The surface under study was a patch of the target made mostly of helix, where the end of one helix runs into a short loop and a second helix and its trailing loop lie close by. Acidic side chains sit there beside greasy ones, and several backbone groups are open to hydrogen bonding. The target was a sulfurtransferase from Pseudomonadota, and the binder was an antibody Fv with a heavy chain (H:) and a light chain (L:). Every structure and every binding outcome in these notes was computed; none was measured.

Target sequence: MEIILDKNGHLIDKEAWNLQVANQLAQTDNLKLTKQHEQIILAVRAIFEETGDTPPMRLLIKVLRQQLDDSIDSRYLYRLFPDGPVRLCSKYAGLPKPKHCM
Starting binder, heavy then light chain: VH: EVQLVESGGGLVQPGGSLRLSCAASGFTKLSPRIHWVRQAPGKGLEWVASIGTLLGTKSYADSVKGRFTISADTSKNTAYLQMNSLRAEDTAVYYCAREETKLINGPLINLGFAYWGQGTLVTVSS VL: DIQMTQSPSSLSASVGDRVTITCRASQSIYNRLAWYQQKPGKAPKLLIYSASSLQSGVPSRFSGSRSGTDFTLTISSLQPEDFATYYCQQYKSNIPPTFGQGTKVEIK

Co-folded model of the target and the binder:
């Protein structure tokens, strides 16, 4: 499947996304996705499906603590997604950058 | 086994109020939303309201905004529809429905409204 | 909001007939379209999701297709248990879901 990206490397068609696309996007950043990465990326997509928006860090951590592991925090996310967990996670989830919103 | 059970329907006068319940069991945590869908006698299906299972995000059809309130109690795995200022045109069978999301051959796929309850009748008449 | 225009509103058919029901979306919904079957006094039952994918337990005589914003439900050889009302529904994320008005399939 040919992947069509915008100038910032984000997937143009969100409906064309799957985990294989996520892996291809991560390879452009020299990041190899593990099962832990995939779980977080799927959670980001689930939040988007519910809200219509890409989640900010605080909301993502809240959901991950409820759904996966109560000990998850920002340090865990930075270990998996260096330089910007929310930015990288939204990119690999094939979604737009999160809004600053509360 | 996945089940949805509605309750709380009945006869109410115009301007009155009624609260519907939707008890859910057997669901996975990644299902996006619980919905209320109504069907007036002899008419088609009309979406009414939804609440998200992750964040409690609510949405409403224009026909019920300001009159109906959807909520959920996660400890009881139950969603509610509070119906106020009821009108004759609100007379319907009210169904609870829920989306299903599965990982099928790599992509994460939403299967639409995969689960439905049996419905509860609301009659609004003088 | 996305309007779903479903046709015909009713049709009469005999057992063994090929039945086709159409649904048009007022704007792009990609493949986020479902088909439901409803029998009198019963809740709707999901038949087709993602425009063309068959729900588990649904007979293979049911199929769905998409051409742009036009969607079709086909029953290749109508059976006695298929006399029912059928609804299309868009479930695109970020948009309130909407149903077509329904198609009643009756015995000829």
């Amino acid at each position: 499947m040919e992947i069509i990206l915008d100038k910032n490397g984000h997937l143009i068609d969100k409906e064309a996304w799957n985990l294989q696309v996520a892996n291809q996007l991560a390879q452009t950043d020299n990041l190899k996705l593990t099962k832990q990465h995939e779980q977080i990326i799927l959670a980001v997509r689930a939040i988007f499906e519910e809200t219509g928006d890409t989640p900010p860090m605080r909301l993502l951590i809240k959901v991950l603590r409820q759904q996966l592991d109560d000990s998850i925090d920002s340090r865990y996310l930075y270990r998996l997604f260096p330089d910007g967990p929310v930015r990288l996670c939204s990119k690999y989830a094939g979604l737009p950058k999160p809004k600053h919103c509360m | 086994e996945v089940q949805l059970v509605e309750s709380g329907g009945g006869l109410v006068q115009p301007g009155g109020s009624l609260r519907l319940s939707c008890a859910a069991s057997g669901f996975t945590k990644l299902s996006p939303r619980i919905h209320w869908v109504r069907q007036a006698p002899g008419k088609g299906l009309e979406w009414v309201a939804s609440i998200g299972t992750l964040l409690g995000t609510k949405s409403y059809a224009d026909s019920v905004k300001g009159r109906f309130t959807i909520s959920a109690d996660t400890s009881k795995n139950t969603a509610y529809l509070q119906m106020n200022s009821l009108r004759a045109e609100d007379t319907a069978v009210y169904y609870c429905a829920r989306e299903e999301t599965k990982l099928i051959n790599g992509p994460l796929i939403n299967l639409g409204f995969a689960y439905w309850g049996q419905g509860t009748l609301v009659t609004v008449s003088s | 909001d996305i309007q779903m225009t479903q046709s015909p509103s009713s049709l009469s058919a005999s057992v063994g007939d090929r039945v086709t029901i159409t649904c048009r979306a007022s704007q792009s919904i990609y493949n986020r379209l479902a088909w439901y079957q409803q029998k009198p006094g019963k809740a709707p039952k999901l038949l087709i999701y993602s425009a063309s994918s068959l729900q588990s337990g649904v007979p293979s005589r049911f199929s769905g297709s998409r051409s742009g914003t036009d969607f079709t439900l086909t029953i290749s050889s109508l059976q006695p248990e298929d006399f029912a009302t059928y609804y299309c529904q868009q479930y695109k994320s970020n948009i309130p879901p909407t149903f077509g008005q329904g198609t009643k399939v009756e015995i000829k």

Binder residues were numbered straight along each chain, not by an antibody scheme. In the starting model, H:R33 and the stretch H:L54 to H:T57 held the helix end at target E49 and E50, with H:L54 and H:L55 also covering hydrophobic side chains. H:L103 and H:P107 reached target L19 and N18. On the light chain, L:R32 faced target E15 and E49, and L:N94 lay against target G52. Each design below was built on the running best, which at first was this starting binder.

The first design carried the swap L:R32Y, in CDR-L1. Scoring L:R32Y suggested poorer binding to the target. The arginine had formed salt bridges with target E15 and E49. The model gave no reliable placement for the tyrosine, but tyrosine is uncharged and could not have replaced those bridges, which probably explains the drop. The starting binder stayed the running best.

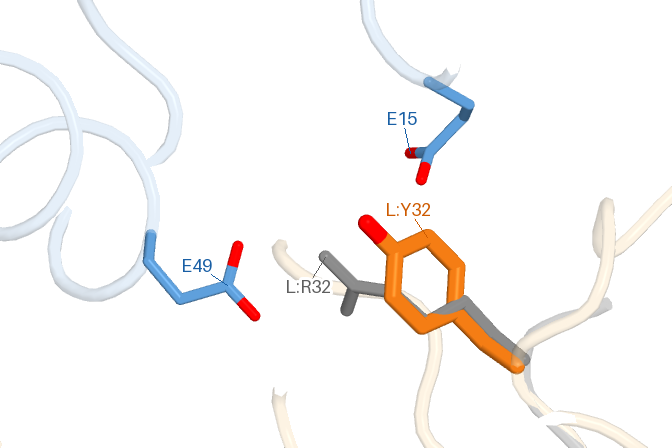
Close-up of L:R32Y laid onto the earlier design's pose, with the old side chain in gray, the new one in orange and target E15 and E49 in blue. Throughout, dashed lines are the polar contacts of just the one model drawn; a bond that most other predictions lack is treated as absent in the text.

Next came H:R33V, in CDR-H1. Against the running best, the H:R33V variant was predicted to lose on affinity. The arginine side chain had hydrogen-bonded to the backbone of target E49 and E50. Valine's side chain has no group that can hydrogen-bond, so those links were presumably lost, though its own position was not modelled with confidence. The swap was dropped.

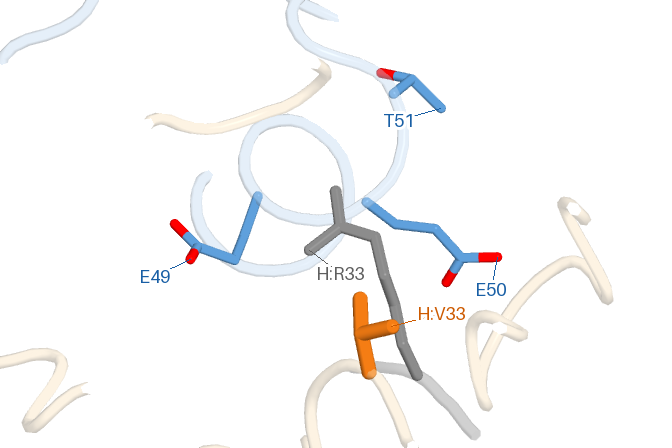
Close-up of H:R33V with target E49, E50 and T51.

The third design tested H:G52V, in CDR-H2. Carrying H:G52V, the binder was predicted to bind far worse than the running best. The contacts alone did not account for so large a fall, since the glycine only grazed target E50 and the valine could not be placed reliably. Valine is much bulkier than glycine, and a likely reading is that this spot had no room for it. The swap was not kept.

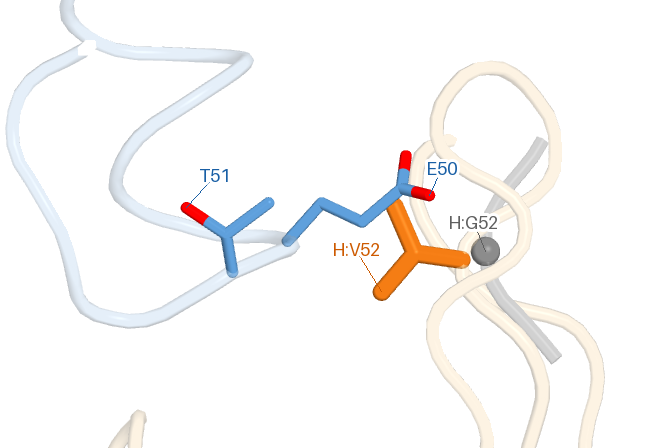
Close-up of H:G52V laid onto the earlier design's pose, with target E50 and T51.

H:L54F followed, also in CDR-H2. Judged against the running best, H:L54F was predicted to confer diminished binding to the target. The leucine had nestled against target A46, I47 and Q67, while its backbone hydrogen-bonded to E50. Phenylalanine is hydrophobic too, but larger, flat and aromatic, and it may have been too big for the same space; its modelled position was too uncertain to confirm this. Leucine stayed.

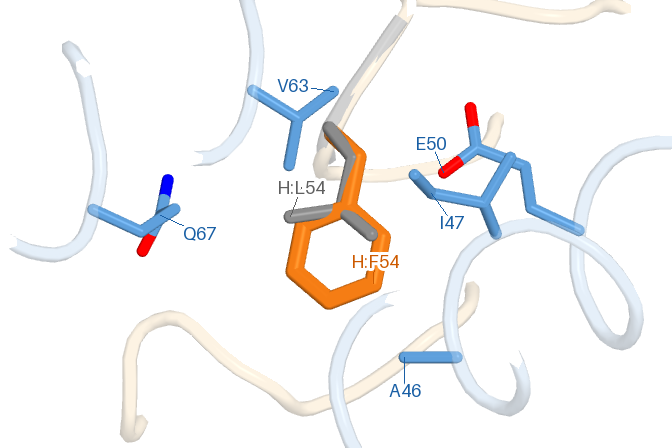
Close-up of H:L54F with target A46, I47, E50, V63 and Q67.

The next design paired two neighbors in CDR-L3, L:N94Q and L:I95T. By prediction, the variant with L:N94Q and L:I95T was annotated as affinity-enhancing. L:N94 had only rested against target G52. L:Q94 kept that contact, and its side chain added hydrogen bonds to the backbone of target E49 and E50, perhaps because glutamine is one carbon longer. Position 95 had no steady contact before or after. Elsewhere, H:L30 came to rest on target Q67, while H:N110 lost its hydrogen bond to E49. The new bonds made L:Q94 the likelier contributor, but the two swaps were never separated. Both were carried forward in the new running best.

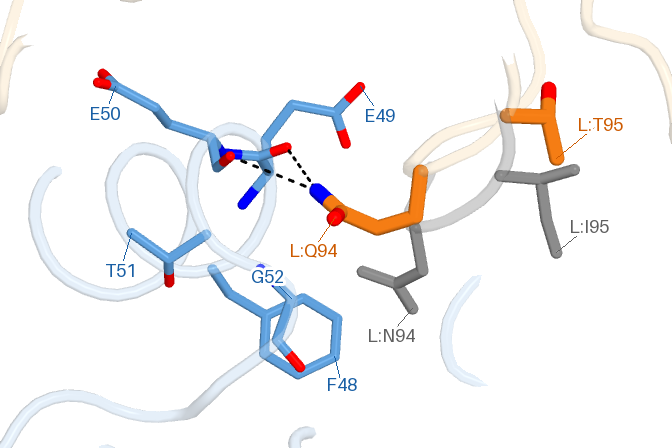
Close-up of L:N94Q and L:I95T with target F48, E49, E50, T51 and G52.

Then H:P32Y in CDR-H1 was combined with H:T57S in CDR-H2. Scoring H:P32Y with H:T57S suggested poorer binding to the target. H:P32 had made only slight contact with target E50, whereas H:T57 hydrogen-bonded to E50 through both backbone and side chain and lay against it. Serine keeps the hydroxyl but lacks threonine's methyl group, so some contact may have gone. Neither new residue was placed with confidence, and the blame could not be divided. Both swaps were dropped.

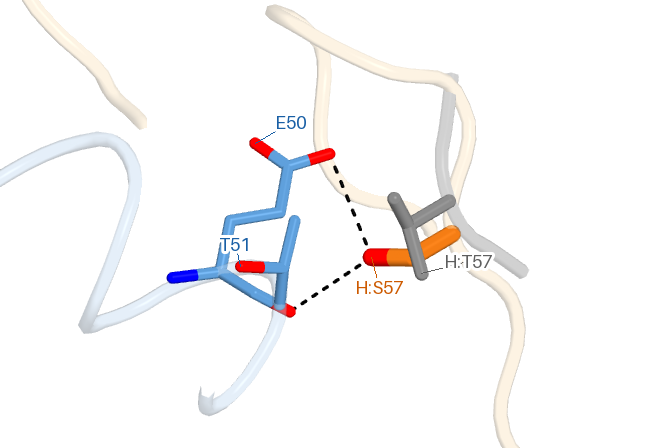
Close-up of H:T57S with target E50 and T51.

L:Q94K returned to CDR-L3. Against the running best, the L:Q94K variant was predicted to lose heavily on affinity. A positive charge near target E49 and E50 might have seemed attractive, yet the model found no dependable position for the lysine. The swap removed the amide that had bonded to the backbone of those two residues, and that loss may be part of the reason. Glutamine was retained.

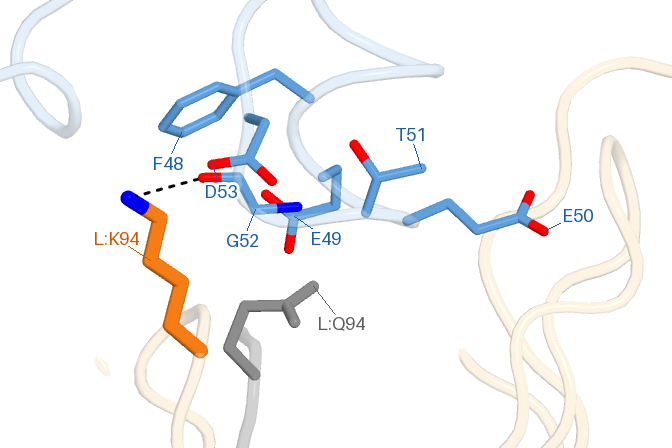
Close-up of L:Q94K with target F48, E49, E50, T51, G52 and D53.

The following design joined H:G106D, in CDR-H3, to L:Q94Y. Carrying H:G106D and L:Q94Y, the binder was predicted to bind worse than the running best. H:G106 had shared a backbone-to-backbone hydrogen bond with target L19; H:D106 lost it and merely brushed W17. L:Y94 still bonded to the target backbone, but at F48 and E49 instead of E49 and E50, and it lay against F48, E49 and G52. L:R32 gained contact with target E15, and H:L55 lost contact with V63. The missing bond to L19 may have contributed, but the two swaps were not tested apart. Neither was kept.

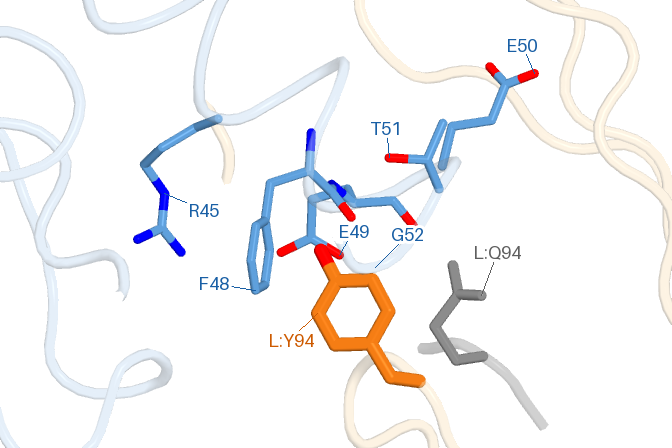
Close-up of L:Q94Y with target R45, F48, E49, E50, T51 and G52.

L:Q94N put asparagine at 94 again, this time beside L:T95. Judged against the running best, L:Q94N was predicted to confer diminished binding to the target. The asparagine side chain bonded to the backbone of target F48 and E49, not E49 and E50, and no longer touched G52. L:Y30 gained contact with target A16 and L:S93 a hydrogen bond to E15, while H:L55 moved off V63. Asparagine has the same amide on a shorter arm, which may explain the lost reach. Glutamine stayed.

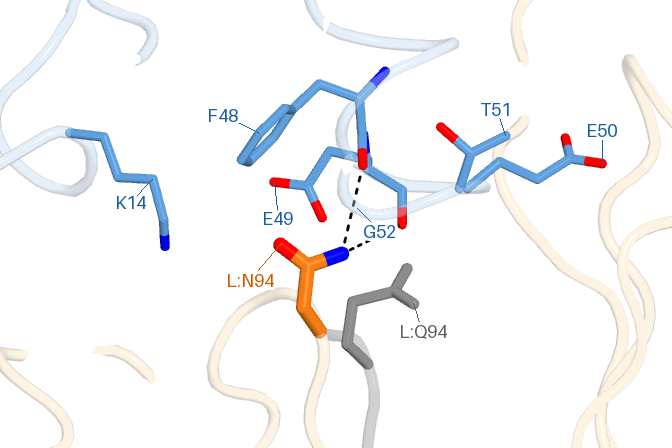
Close-up of L:Q94N with target K14, F48, E49, E50, T51 and G52.

H:L55G stripped the side chain from a CDR-H2 residue. By prediction, variant H:L55G was annotated as affinity-lowering. The backbone hydrogen bond to target E50 survived, but leucine's contact with L59 and V63 vanished. H:L54 moved onto V63, while H:T57 lost its side-chain bond to E50 and its contact there. Glycine has no side chain to cover a hydrophobic surface, the probable cause of the loss. Leucine remained.

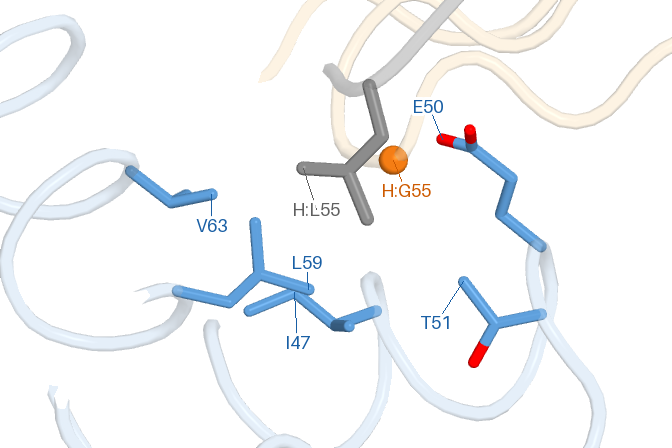
Close-up of H:L55G with target I47, E50, T51, L59 and V63.

Two CDR-H2 swaps, H:G52P and H:T57I, were then made together. Scoring H:G52P with H:T57I suggested far poorer binding to the target. H:G52 had scarcely met target E50, while H:T57 was bonded to it by backbone and side chain. Isoleucine has no hydroxyl and could not have kept the side-chain bond. Proline also added bulk at 52, so the shares could not be told apart, and neither residue was confidently placed. Both were discarded.

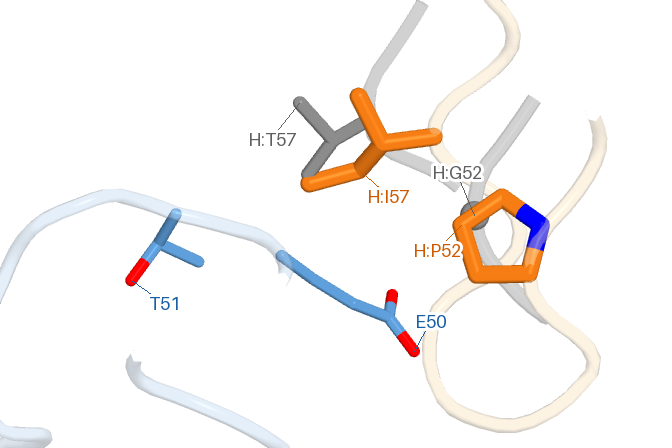
Close-up of H:G52P and H:T57I with target E50 and T51.

H:G52S tried a much smaller addition at the same glycine. Against the running best, the H:G52S variant was predicted to lose on affinity. Nothing in the contacts explained it, since the glycine had hardly touched target E50 and the serine had no trustworthy position. Even a small side chain may be too much here. Glycine stayed.

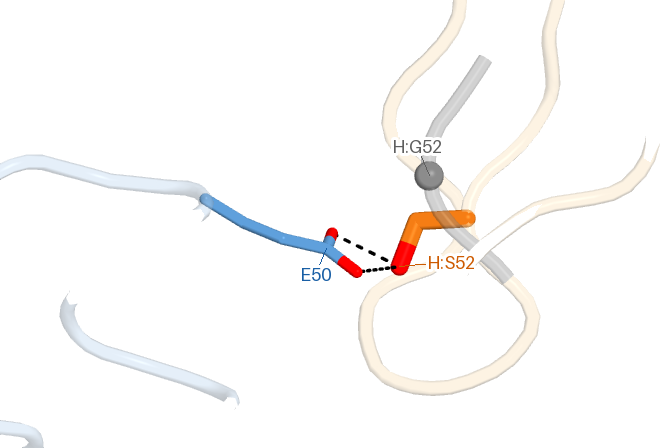
Close-up of H:G52S with target E50.

L:Q94L put a hydrophobic residue of similar length in CDR-L3. Carrying L:Q94L, the binder was predicted to bind worse than the running best. The leucine lay against target F48, E49 and G52, but the hydrogen bonds to the backbone of E49 and E50 were gone, as expected for a side chain that cannot form them. L:R32 also lost its salt bridge with target E49 and ended up near the like-charged R45, and H:L55 lost V63. The swap was rejected.

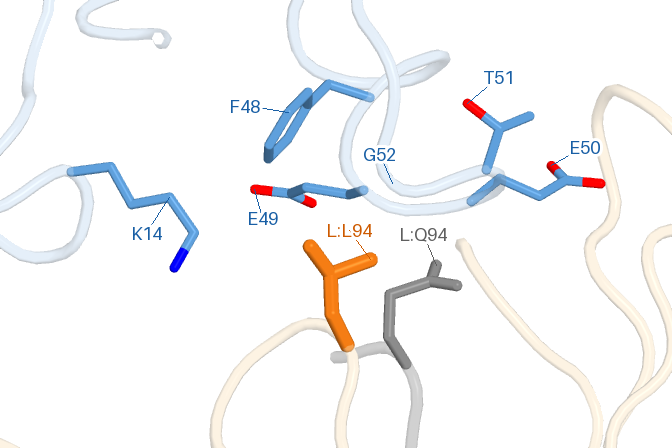
Close-up of L:Q94L with target K14, F48, E49, E50, T51 and G52.

H:L55V trimmed the CDR-H2 leucine without removing it. Judged against the running best, H:L55V was predicted to confer improved binding to the target. The backbone hydrogen bond to target E50 held. The side chain gave up V63, kept L59 and gained E50 and T51. Valine is smaller but still hydrophobic, and that size may suit the spot better. H:V55 entered the running best.

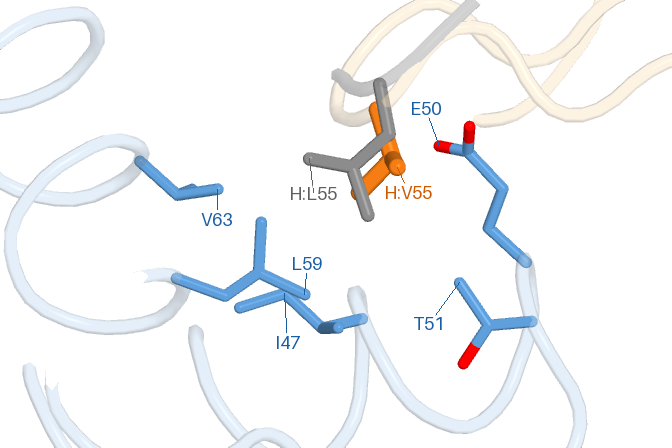
Close-up of H:L55V with target I47, E50, T51, L59 and V63.

H:P107K changed the tip of CDR-H3. By prediction, variant H:P107K was annotated as affinity-enhancing. Proline had only leaned on target N18. Lysine kept that contact, and its side chain hydrogen-bonded to the backbone of target E15 and W17, which proline's side chain cannot do; this probably accounts for the gain. H:G106 also showed its backbone bond to L19. The swap was carried forward.

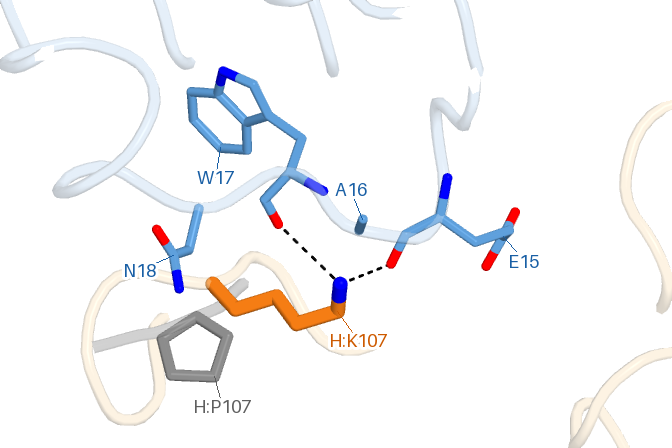
Close-up of H:P107K with target E15, A16, W17 and N18.

This last design was the overall best. It combined L:N94Q, L:I95T, H:L55V and H:P107K, and was predicted to bind far better than the starting binder.

Final binder, heavy then light chain: VH: EVQLVESGGGLVQPGGSLRLSCAASGFTKLSPRIHWVRQAPGKGLEWVASIGTLVGTKSYADSVKGRFTISADTSKNTAYLQMNSLRAEDTAVYYCAREETKLINGKLINLGFAYWGQGTLVTVSS VL: DIQMTQSPSSLSASVGDRVTITCRASQSIYNRLAWYQQKPGKAPKLLIYSASSLQSGVPSRFSGSRSGTDFTLTISSLQPEDFATYYCQQYKSQTPPTFGQGTKVEIK

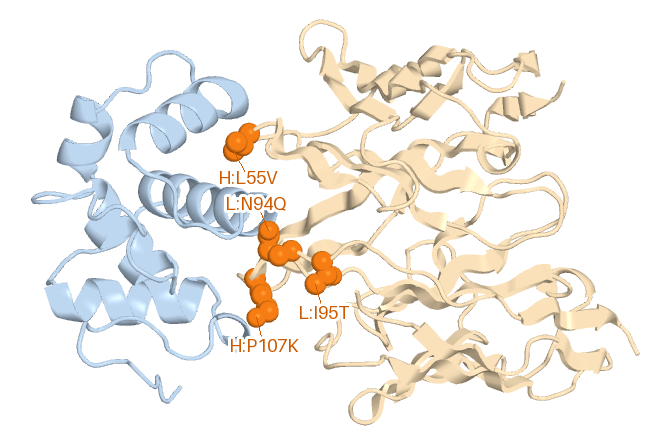
The whole final complex, with the target in pale blue, the binder in pale orange and the side chains that differ from the start as orange spheres.

Taken together, the predictions favored a binder that holds the helix end at target E49 and E50 by hydrogen bonds and covers the greasy surface beside it with modest side chains. At H:54 they favored leucine over phenylalanine. At H:55 they favored valine, with leucine second and bare glycine worse than leucine. H:52 was best left as glycine: valine and serine each scored worse alone, as did proline alongside another swap. H:33 and L:32 favored arginine, the first for bonds to the target backbone, the second for charge pairing with target acids.

L:94 favored glutamine, long enough to reach the backbone of E49 and E50 and able to bond there. Lysine, asparagine and leucine each scored worse; tyrosine did too, but only together with H:G106D. At H:107, a long side chain able to hydrogen-bond was favored over proline. Some points stayed open. Threonine at H:57, proline at H:32 and glycine at H:106 looked worth keeping, but their replacements were tested only in pairs, and the share of L:I95T in its pair's gain was never isolated. The things to avoid were added bulk at H:52, loss of charge at L:32, and any swap that gives up a side-chain bond to the helix end without replacing it.